The target was the flagellar basal body rod protein FlgB from Burkholderiaceae.

FlgB sequence: MSIDLVSAIVSKALDGLFVRQTVTADNIANANSDGFTPARISFEDALRAAASPRHGDEPTRVSERVAGVTPTLDLAAMNRSEGVQLDQEIATASETSARYAMLTGMLDRTLQLQTLAIKGV

Starting nanobody, numbered sequentially along the chain: QVQLVESGGGLVQPGGSLRLSCVASGFTFLNSPGLEMGWFRQAPGKEREGLSLISLDGGGTTSYSDSVKGRFTISRDNAKNTVYLQMNSLKPEDTAVYYCVAQIVTRSGSTKYWGQGTQVTVSS

The two are predicted to dock like this:
Amino acid sequence: MSIDLVSAIVSKALDGLFVRQTVTADNIANANSDGFTPARISFEDALRAAASPRHGDEPTRVSERVAGVTPTLDLAAMNRSEGVQLDQEIATASETSARYAMLTGMLDRTLQLQTLAIKGV
Amino acid sequence: QVQLVESGGGLVQPGGSLRLSCVASGFTFLNSPGLEMGWFRQAPGKEREGLSLISLDGGGTTSYSDSVKGRFTISRDNAKNTVYLQMNSLKPEDTAVYYCVAQIVTRSGSTKYWGQGTQVTVSS
């Protein structure tokens, strides 16, 4: 798997995590609203599927497939919800923030290493 | 002003079929990132249940709840700003008010729009 493909996958994961954080914040803001259905989003399975090898795959086909991944509503998770469960939303927000920070840190370190490699001429 | 208008509800016998329509107006959507449309229902005394969603990005990904998978089919007509729910093999348990929903989930926030609902009654 090329470094460019890995960076594309991580970038799409960051997009998904940011959307999840936004949705979770909206759920928390509506914790006291009667009849509010909390939104749940999913992207990890779709991203994993897009990045997986398939018969006849060209390298550009995989990159195009990854680029097409967007977060979507998770109907099953929304149906399991009985309104906003504030402790669960806060836990999701904390996990999402930690994952986001970890992935941005990994990208920053990768970029720094690439910069050092270029300057090492 | 965003509006969702449902139609196609009514009375039907068990085993019958209905096709619901939801016409959307009031914003540019369809092929918009983060926009999904679909159907929820609520029977008397029960919580609202999500039935099916269709994504308006990429390939138009669909999802279904286990309670309706195989019997209901969601589709869209972008030219008409309309989403359909084809309901086959209807059962008395499908009796409910059916709501169209449009939900935009983006980096900026989550916005949800509901229709006023259409009654579906499945009875002998």

All structures and effects on binding described here were predicted by computation, and none was measured.

## Candidate 1

The mutation E36→V replaced a CDR1 glutamate that lay against FlgB's T72 and L73 and hydrogen-bonded to the L73 backbone. It was predicted to impair binding relative to the starting design, which remained the baseline. No reliable binding pose emerged, perhaps because valine put a branched, nonpolar group beside a backbone that had had a polar partner.

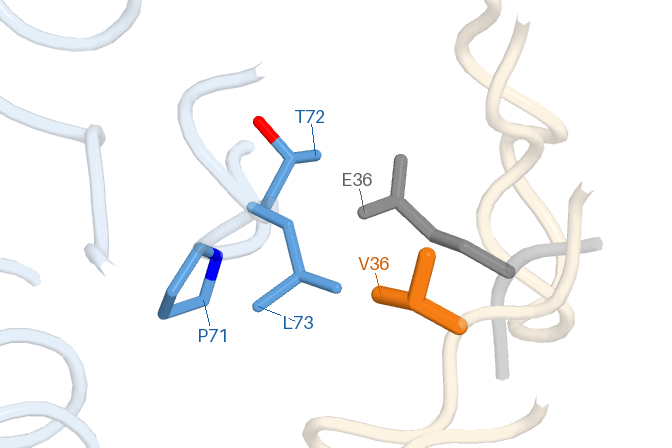
E36→V near FlgB's P71, T72 and L73, with the old side chain gray, the new one orange and target residues blue. In every panel, a dashed line is a polar contact in that particular model; the discussion ignores those that don't recur across predictions.

## Candidate 2

E36→K/G109→K reversed that glutamate's charge and replaced a CDR3 glycine that grazed the target's T22. The candidate ranked far worse and could not be placed with confidence. Either long, positive side chain could have been responsible.

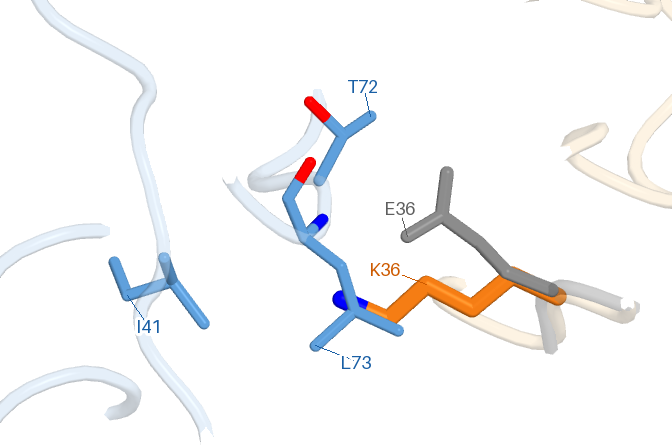
E36→K, overlaid on the baseline pose near FlgB's I41, T72 and L73.

## Candidate 3

In CDR3, S110→K lengthened a serine that rested against FlgB's D26. The modelled interaction became much weaker, and the pose uncertain. Lysine beside aspartate might suggest a salt bridge, but this site probably had little room for a long, charged residue.

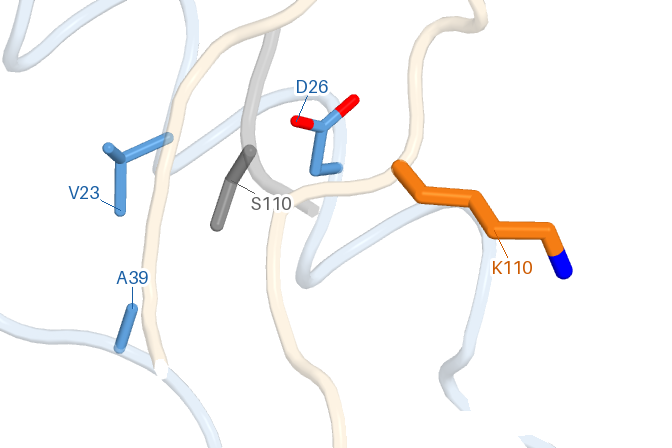
S110→K, overlaid on the baseline pose near FlgB's V23, D26 and A39.

## Candidate 4

E36→V/R107→K altered the glutamate beside FlgB's T72 and L73, along with a CDR3 arginine that brushed its F18. The pair was predicted to destabilize the complex greatly, and gave no dependable pose. Valine alone had cost less, suggesting that even the conservative exchange at 107 added to the loss.

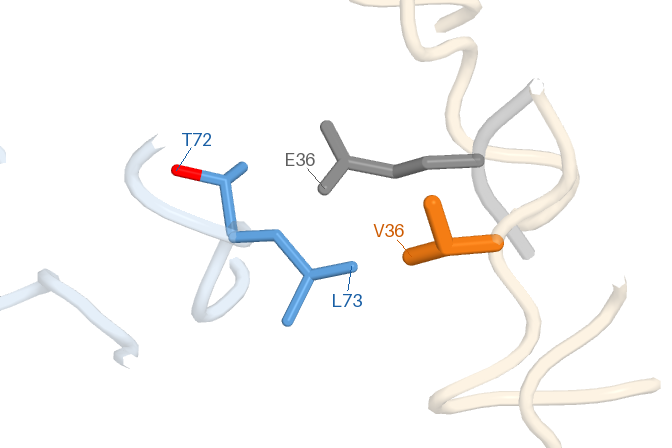
E36→V beside FlgB's T72 and L73.

## Candidate 5

E36→N/S110→N put asparagine at two sites, one touching the target's T72 and L73 and the other its D26. Predicted binding was essentially unchanged, and the baseline stayed. N36 still met L73 without the hydrogen bond, while N110 leaned on FlgB's V23. Neutral polar residues seemed acceptable at both sites, and the bond dispensable.

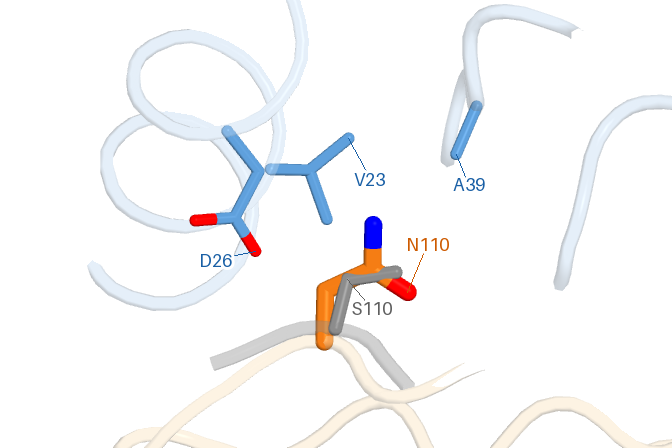
S110→N near FlgB's V23, D26 and A39.

## Candidate 6

D57→T/S110→K changed a CDR2 aspartate hydrogen-bonded to FlgB's T70 and the serine next to its D26. This candidate ranked far below the baseline, with no trustworthy pose. Since K110 had been very costly alone, little could be learned about T57.

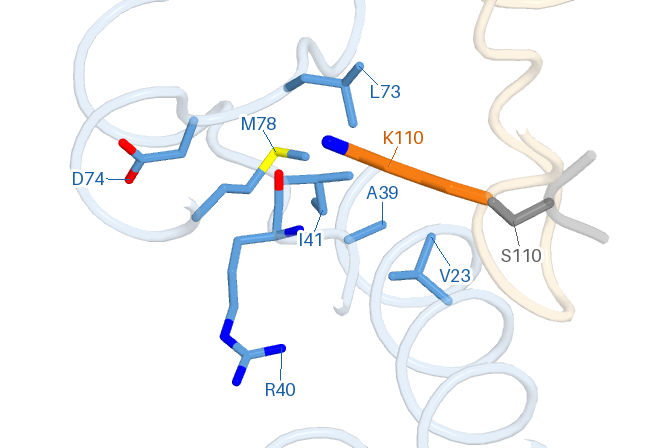
S110→K, overlaid on the baseline pose, with FlgB residues including V23, A39 and I41.

## Candidate 7

S55→Q/V105→L enlarged a CDR2 serine with no consistent target contact and a CDR3 valine that touched FlgB's V19. The modelled interaction held about level, so neither was kept. Q55 hydrogen-bonded to the target's T70 and L105 met its I41. Leucine apparently traded one hydrophobic contact for another, and the new bond may only have replaced bonds to water.

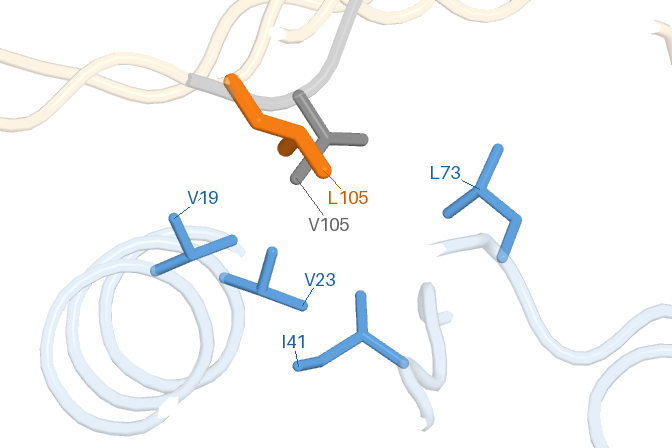
V105→L among FlgB's V19, V23, I41 and L73.

## Candidate 8

V105→W/S110→R introduced large side chains where CDR3 met the target's V19 and D26. It was predicted to impair binding severely. The pose was unresolved, but arginine plausibly shared lysine's difficulty at 110, leaving tryptophan's own effect unknown.

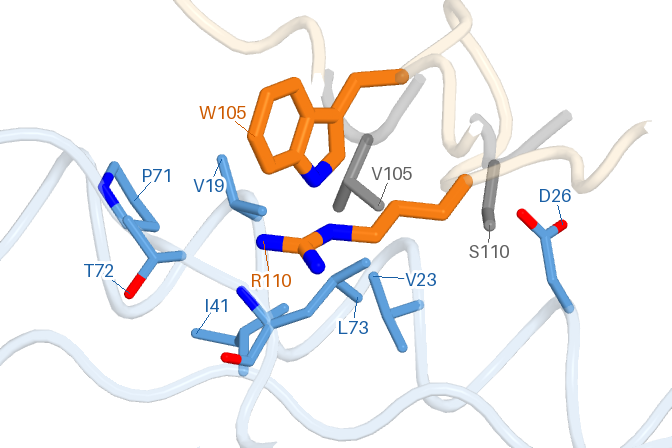
V105→W/S110→R, overlaid on the baseline pose, with FlgB residues including V19, V23, D26 and I41.

## Candidate 9

V105→G removed the side chain that touched FlgB's V19. The ranking fell sharply, and no convincing pose remained. Glycine offers almost no hydrophobic surface and makes loops more flexible, which could explain why it fared so differently from leucine.

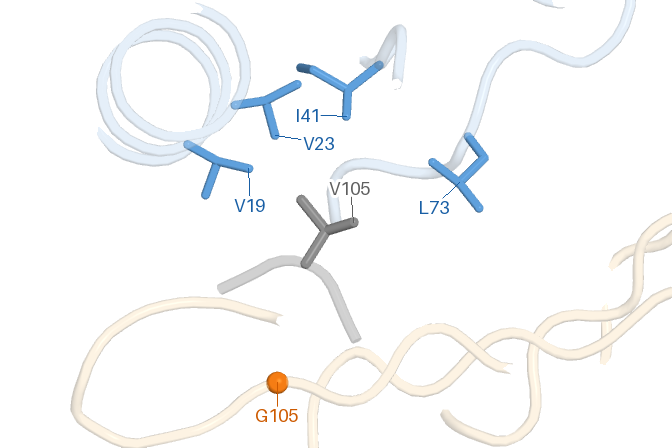
V105→G, overlaid on the baseline pose near FlgB's V19, V23, I41 and L73.

## Candidate 10

S110→D placed an acid where serine had contacted the target's D26. The modelled interaction weakened. D110 had no lasting contact, and the binder's T111 instead touched and hydrogen-bonded to D26. Repulsion between the aspartates probably shifted the loop, so neither charge appeared to suit position 110.

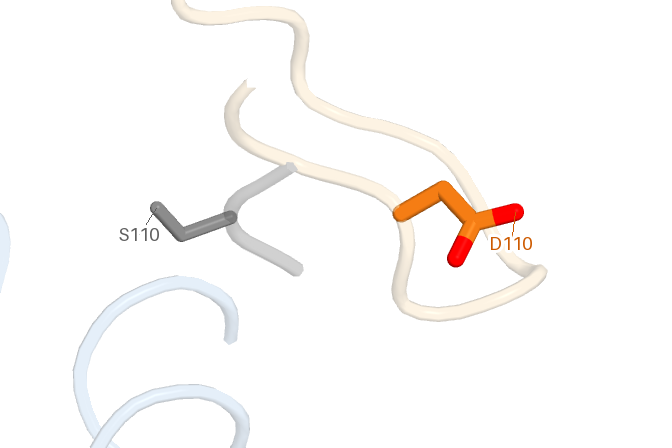
S110→D, with the old binder overlaid on the new pose and no FlgB residue near enough to show.

## Candidate 11

K112→Q neutralized a CDR3 lysine that hydrogen-bonded to the backbone of FlgB's T37. It was predicted to stabilize the complex greatly and became the baseline.

Q112 kept that bond and also settled against the target's F36. The nanobody framework joined in, with F40 touching FlgB's T37 and R48 bonding to the backbone of its G35. A shorter, uncharged hydrogen-bond donor is less costly to shield from water, which may have let this target loop sit closer.

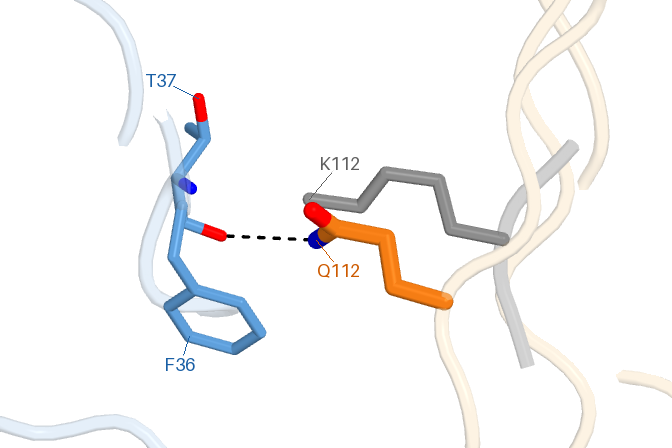
K112→Q beside FlgB's F36 and T37.

## Candidate 12

With Q112 in place, L35→V/E36→S shortened two CDR1 residues: a leucine without a regular target partner and the glutamate against FlgB's T72 and L73. The result ranked worse and was dropped. V35 also found no steady partner, while S36 kept only the L73 contact, without the hydrogen bond. The cost could have come from those lost contacts or from valine reshaping the loop.

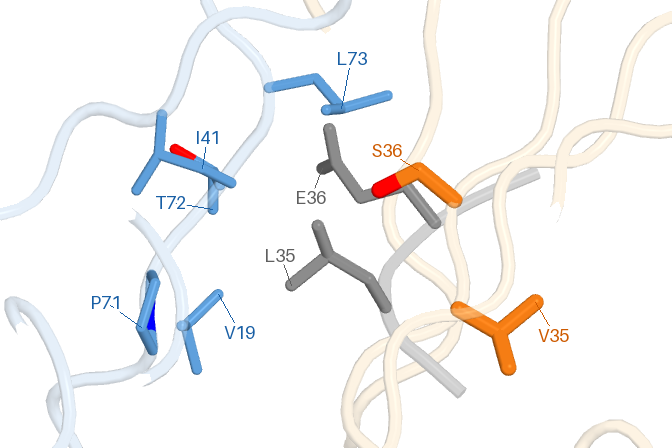
L35→V/E36→S near FlgB's V19, I41, P71, T72 and L73.

## Candidate 13

G34→F/S110→A replaced a CDR1 glycine that made no persistent contact and the serine that by then touched the target's T22, V23 and D26. The pair was predicted to improve binding, and both entered the baseline.

F34 spread across FlgB's V19, I41, P71, T72 and L73, and A110 preserved the serine's contacts. The binder's T61 gained contact with T72, while its V105 lost V19. An aromatic ring covering a largely hydrophobic patch was a plausible source of the gain, although neither mutation was tested alone.

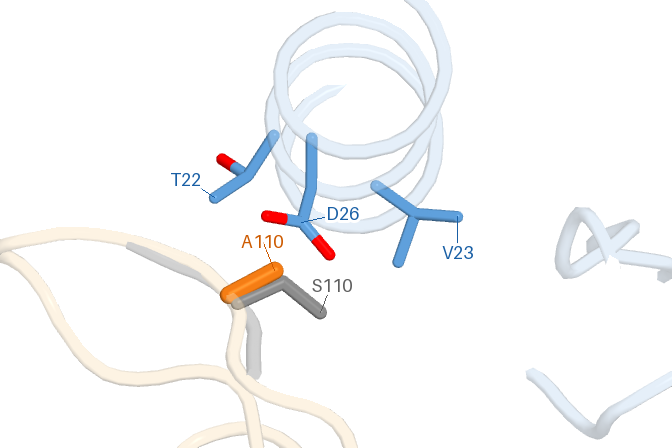
S110→A beside FlgB's T22, V23 and D26.

## Candidate 14

In CDR2, T61→V exchanged a hydroxyl for a methyl on a residue touching FlgB's T72. The ranking hardly moved, and threonine stayed. V61 held the same contact, and the binder's R48 added a hydrogen bond to the target's T37. Shape seemed to matter more than polarity at 61.

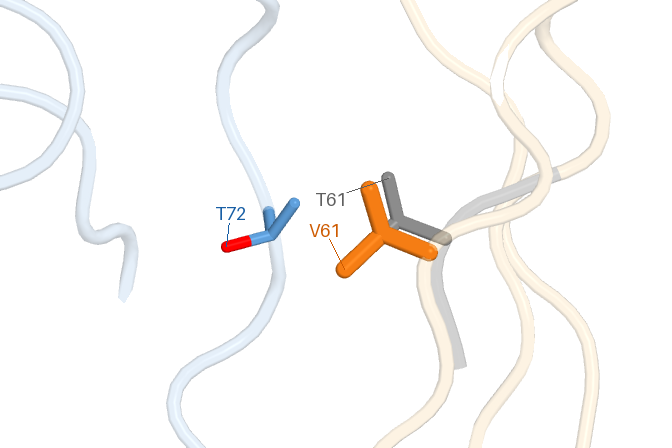
T61→V beside FlgB's T72.

## Candidate 15

T61→S/Q112→I trimmed that threonine and replaced the glutamine engaging the target's F36 and T37 backbone. The modelled interaction was far weaker. S61 only skimmed FlgB's T72, I112 made glancing contact with its T37, A39 and M78, and the binder's F40 lost T37. Isoleucine's side chain cannot hydrogen-bond, which likely loosened the hold on this loop, though the smaller S61 may have contributed.

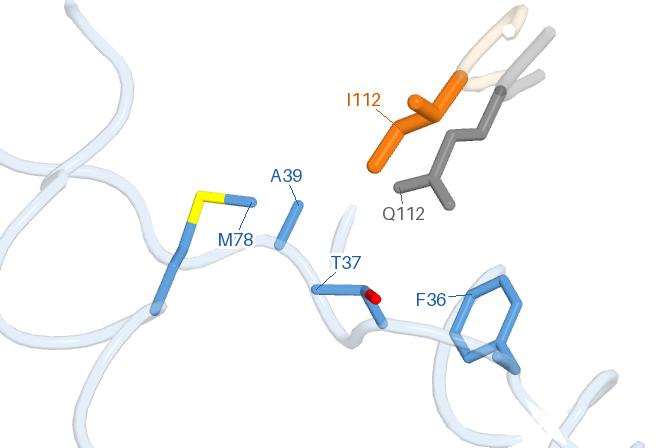
Q112→I near FlgB's F36, T37, A39 and M78.

## Candidate 16

F34→Y/G109→D added a hydroxyl to the ring on FlgB's hydrophobic patch and put an acid in place of the glycine near its T22. Together they were predicted to destabilize the complex. Y34 retained most of the ring's contacts and hydrogen-bonded to the target's L73 backbone, while D109 lay close to its D26. Charge repulsion would echo the D110 result, but a penalty for burying the hydroxyl could not be excluded.

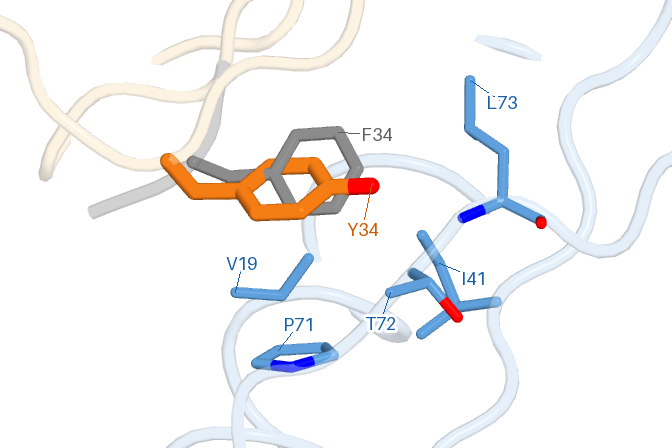
F34→Y among FlgB's V19, I41, P71, T72 and L73.

## Candidate 17

S32→P/Q103→F changed a CDR1 serine without a stable target contact and a CDR3 glutamine lying against FlgB's L73. The modelled interaction grew stronger, and both were carried forward.

F103 reached the target's A39 and M78 as well as L73, and the framework's W114 gained contact with FlgB's T37. The ring probably suited these nonpolar neighbours better than an amide had. P32 had no steady partner but may have stiffened CDR1, so the credit could not be assigned.

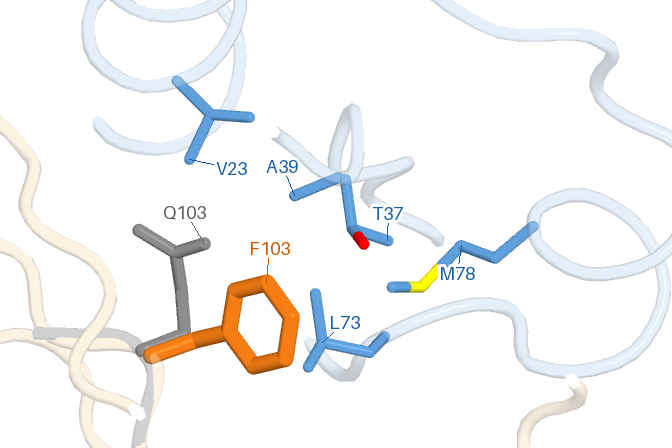
Q103→F among FlgB's V23, T37, A39, L73 and M78.

## Candidate 18

E36→S/S55→N replaced the glutamate against FlgB's T72 and L73 and a CDR2 serine that now brushed its T70. The candidate ranked about level with the baseline and was not adopted. S36 touched only L73, while N55 hydrogen-bonded to the target's P71 backbone, perhaps offsetting the bond lost at 36.

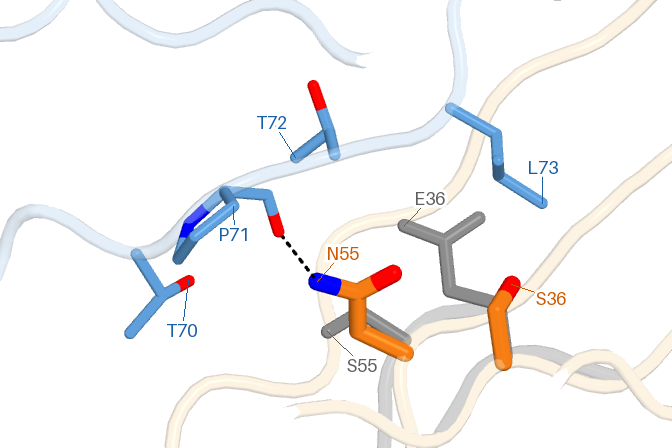
E36→S/S55→N near FlgB's T70, P71, T72 and L73.

## The resulting design

Candidate 17 was the best overall, carrying S32→P/G34→F/Q103→F/S110→A/K112→Q. It ranked far better than the starting nanobody, and its interface was predicted with confidence.

Final sequence: QVQLVESGGGLVQPGGSLRLSCVASGFTFLNPPFLEMGWFRQAPGKEREGLSLISLDGGGTTSYSDSVKGRFTISRDNAKNTVYLQMNSLKPEDTAVYYCVAFIVTRSGATQYWGQGTQVTVSS

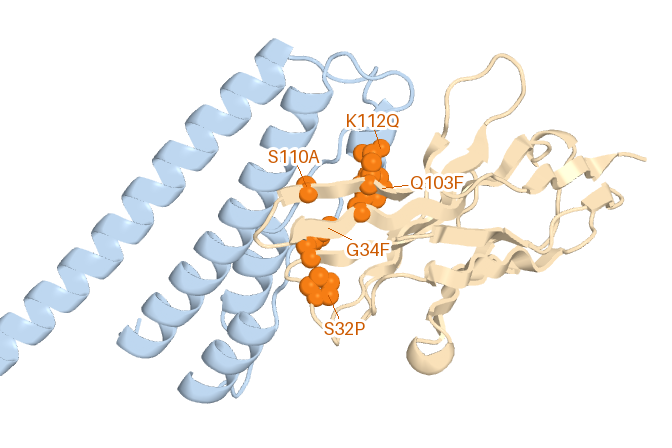
The final complex, with FlgB pale blue, the nanobody pale orange and side chains that differ from the start as orange spheres.

The predictions favored nonpolar cover around FlgB's L73. The binder's F34 lay on the patch that included V19, I41 and P71, and its F103 on the one with A39 and M78, although each ring arrived with a second mutation. The binder's L53 and T61 extended the contact to the target's L75 and T72. A medium aliphatic residue suited position 105, where valine ended up against FlgB's T22.

Along the target's backbone, polar partners were favored. Neutral Q112, bonded to FlgB's T37, gave the clearest single gain, with framework residues F40, R48 and W114 engaging the same loop. Elsewhere, the backbone of the binder's G50 bonded to the target's N79. E36 kept its bond to FlgB's L73, though asparagine or serine was tolerated in some combinations.

Facing the target's T22, V23 and D26, the predictions favored a small, neutral residue at 110. They disfavored either charge there, valine at 36 and glycine at 105. On the less certain evidence of paired mutations, they also argued against an acid at 109 and a nonpolar side chain at 112.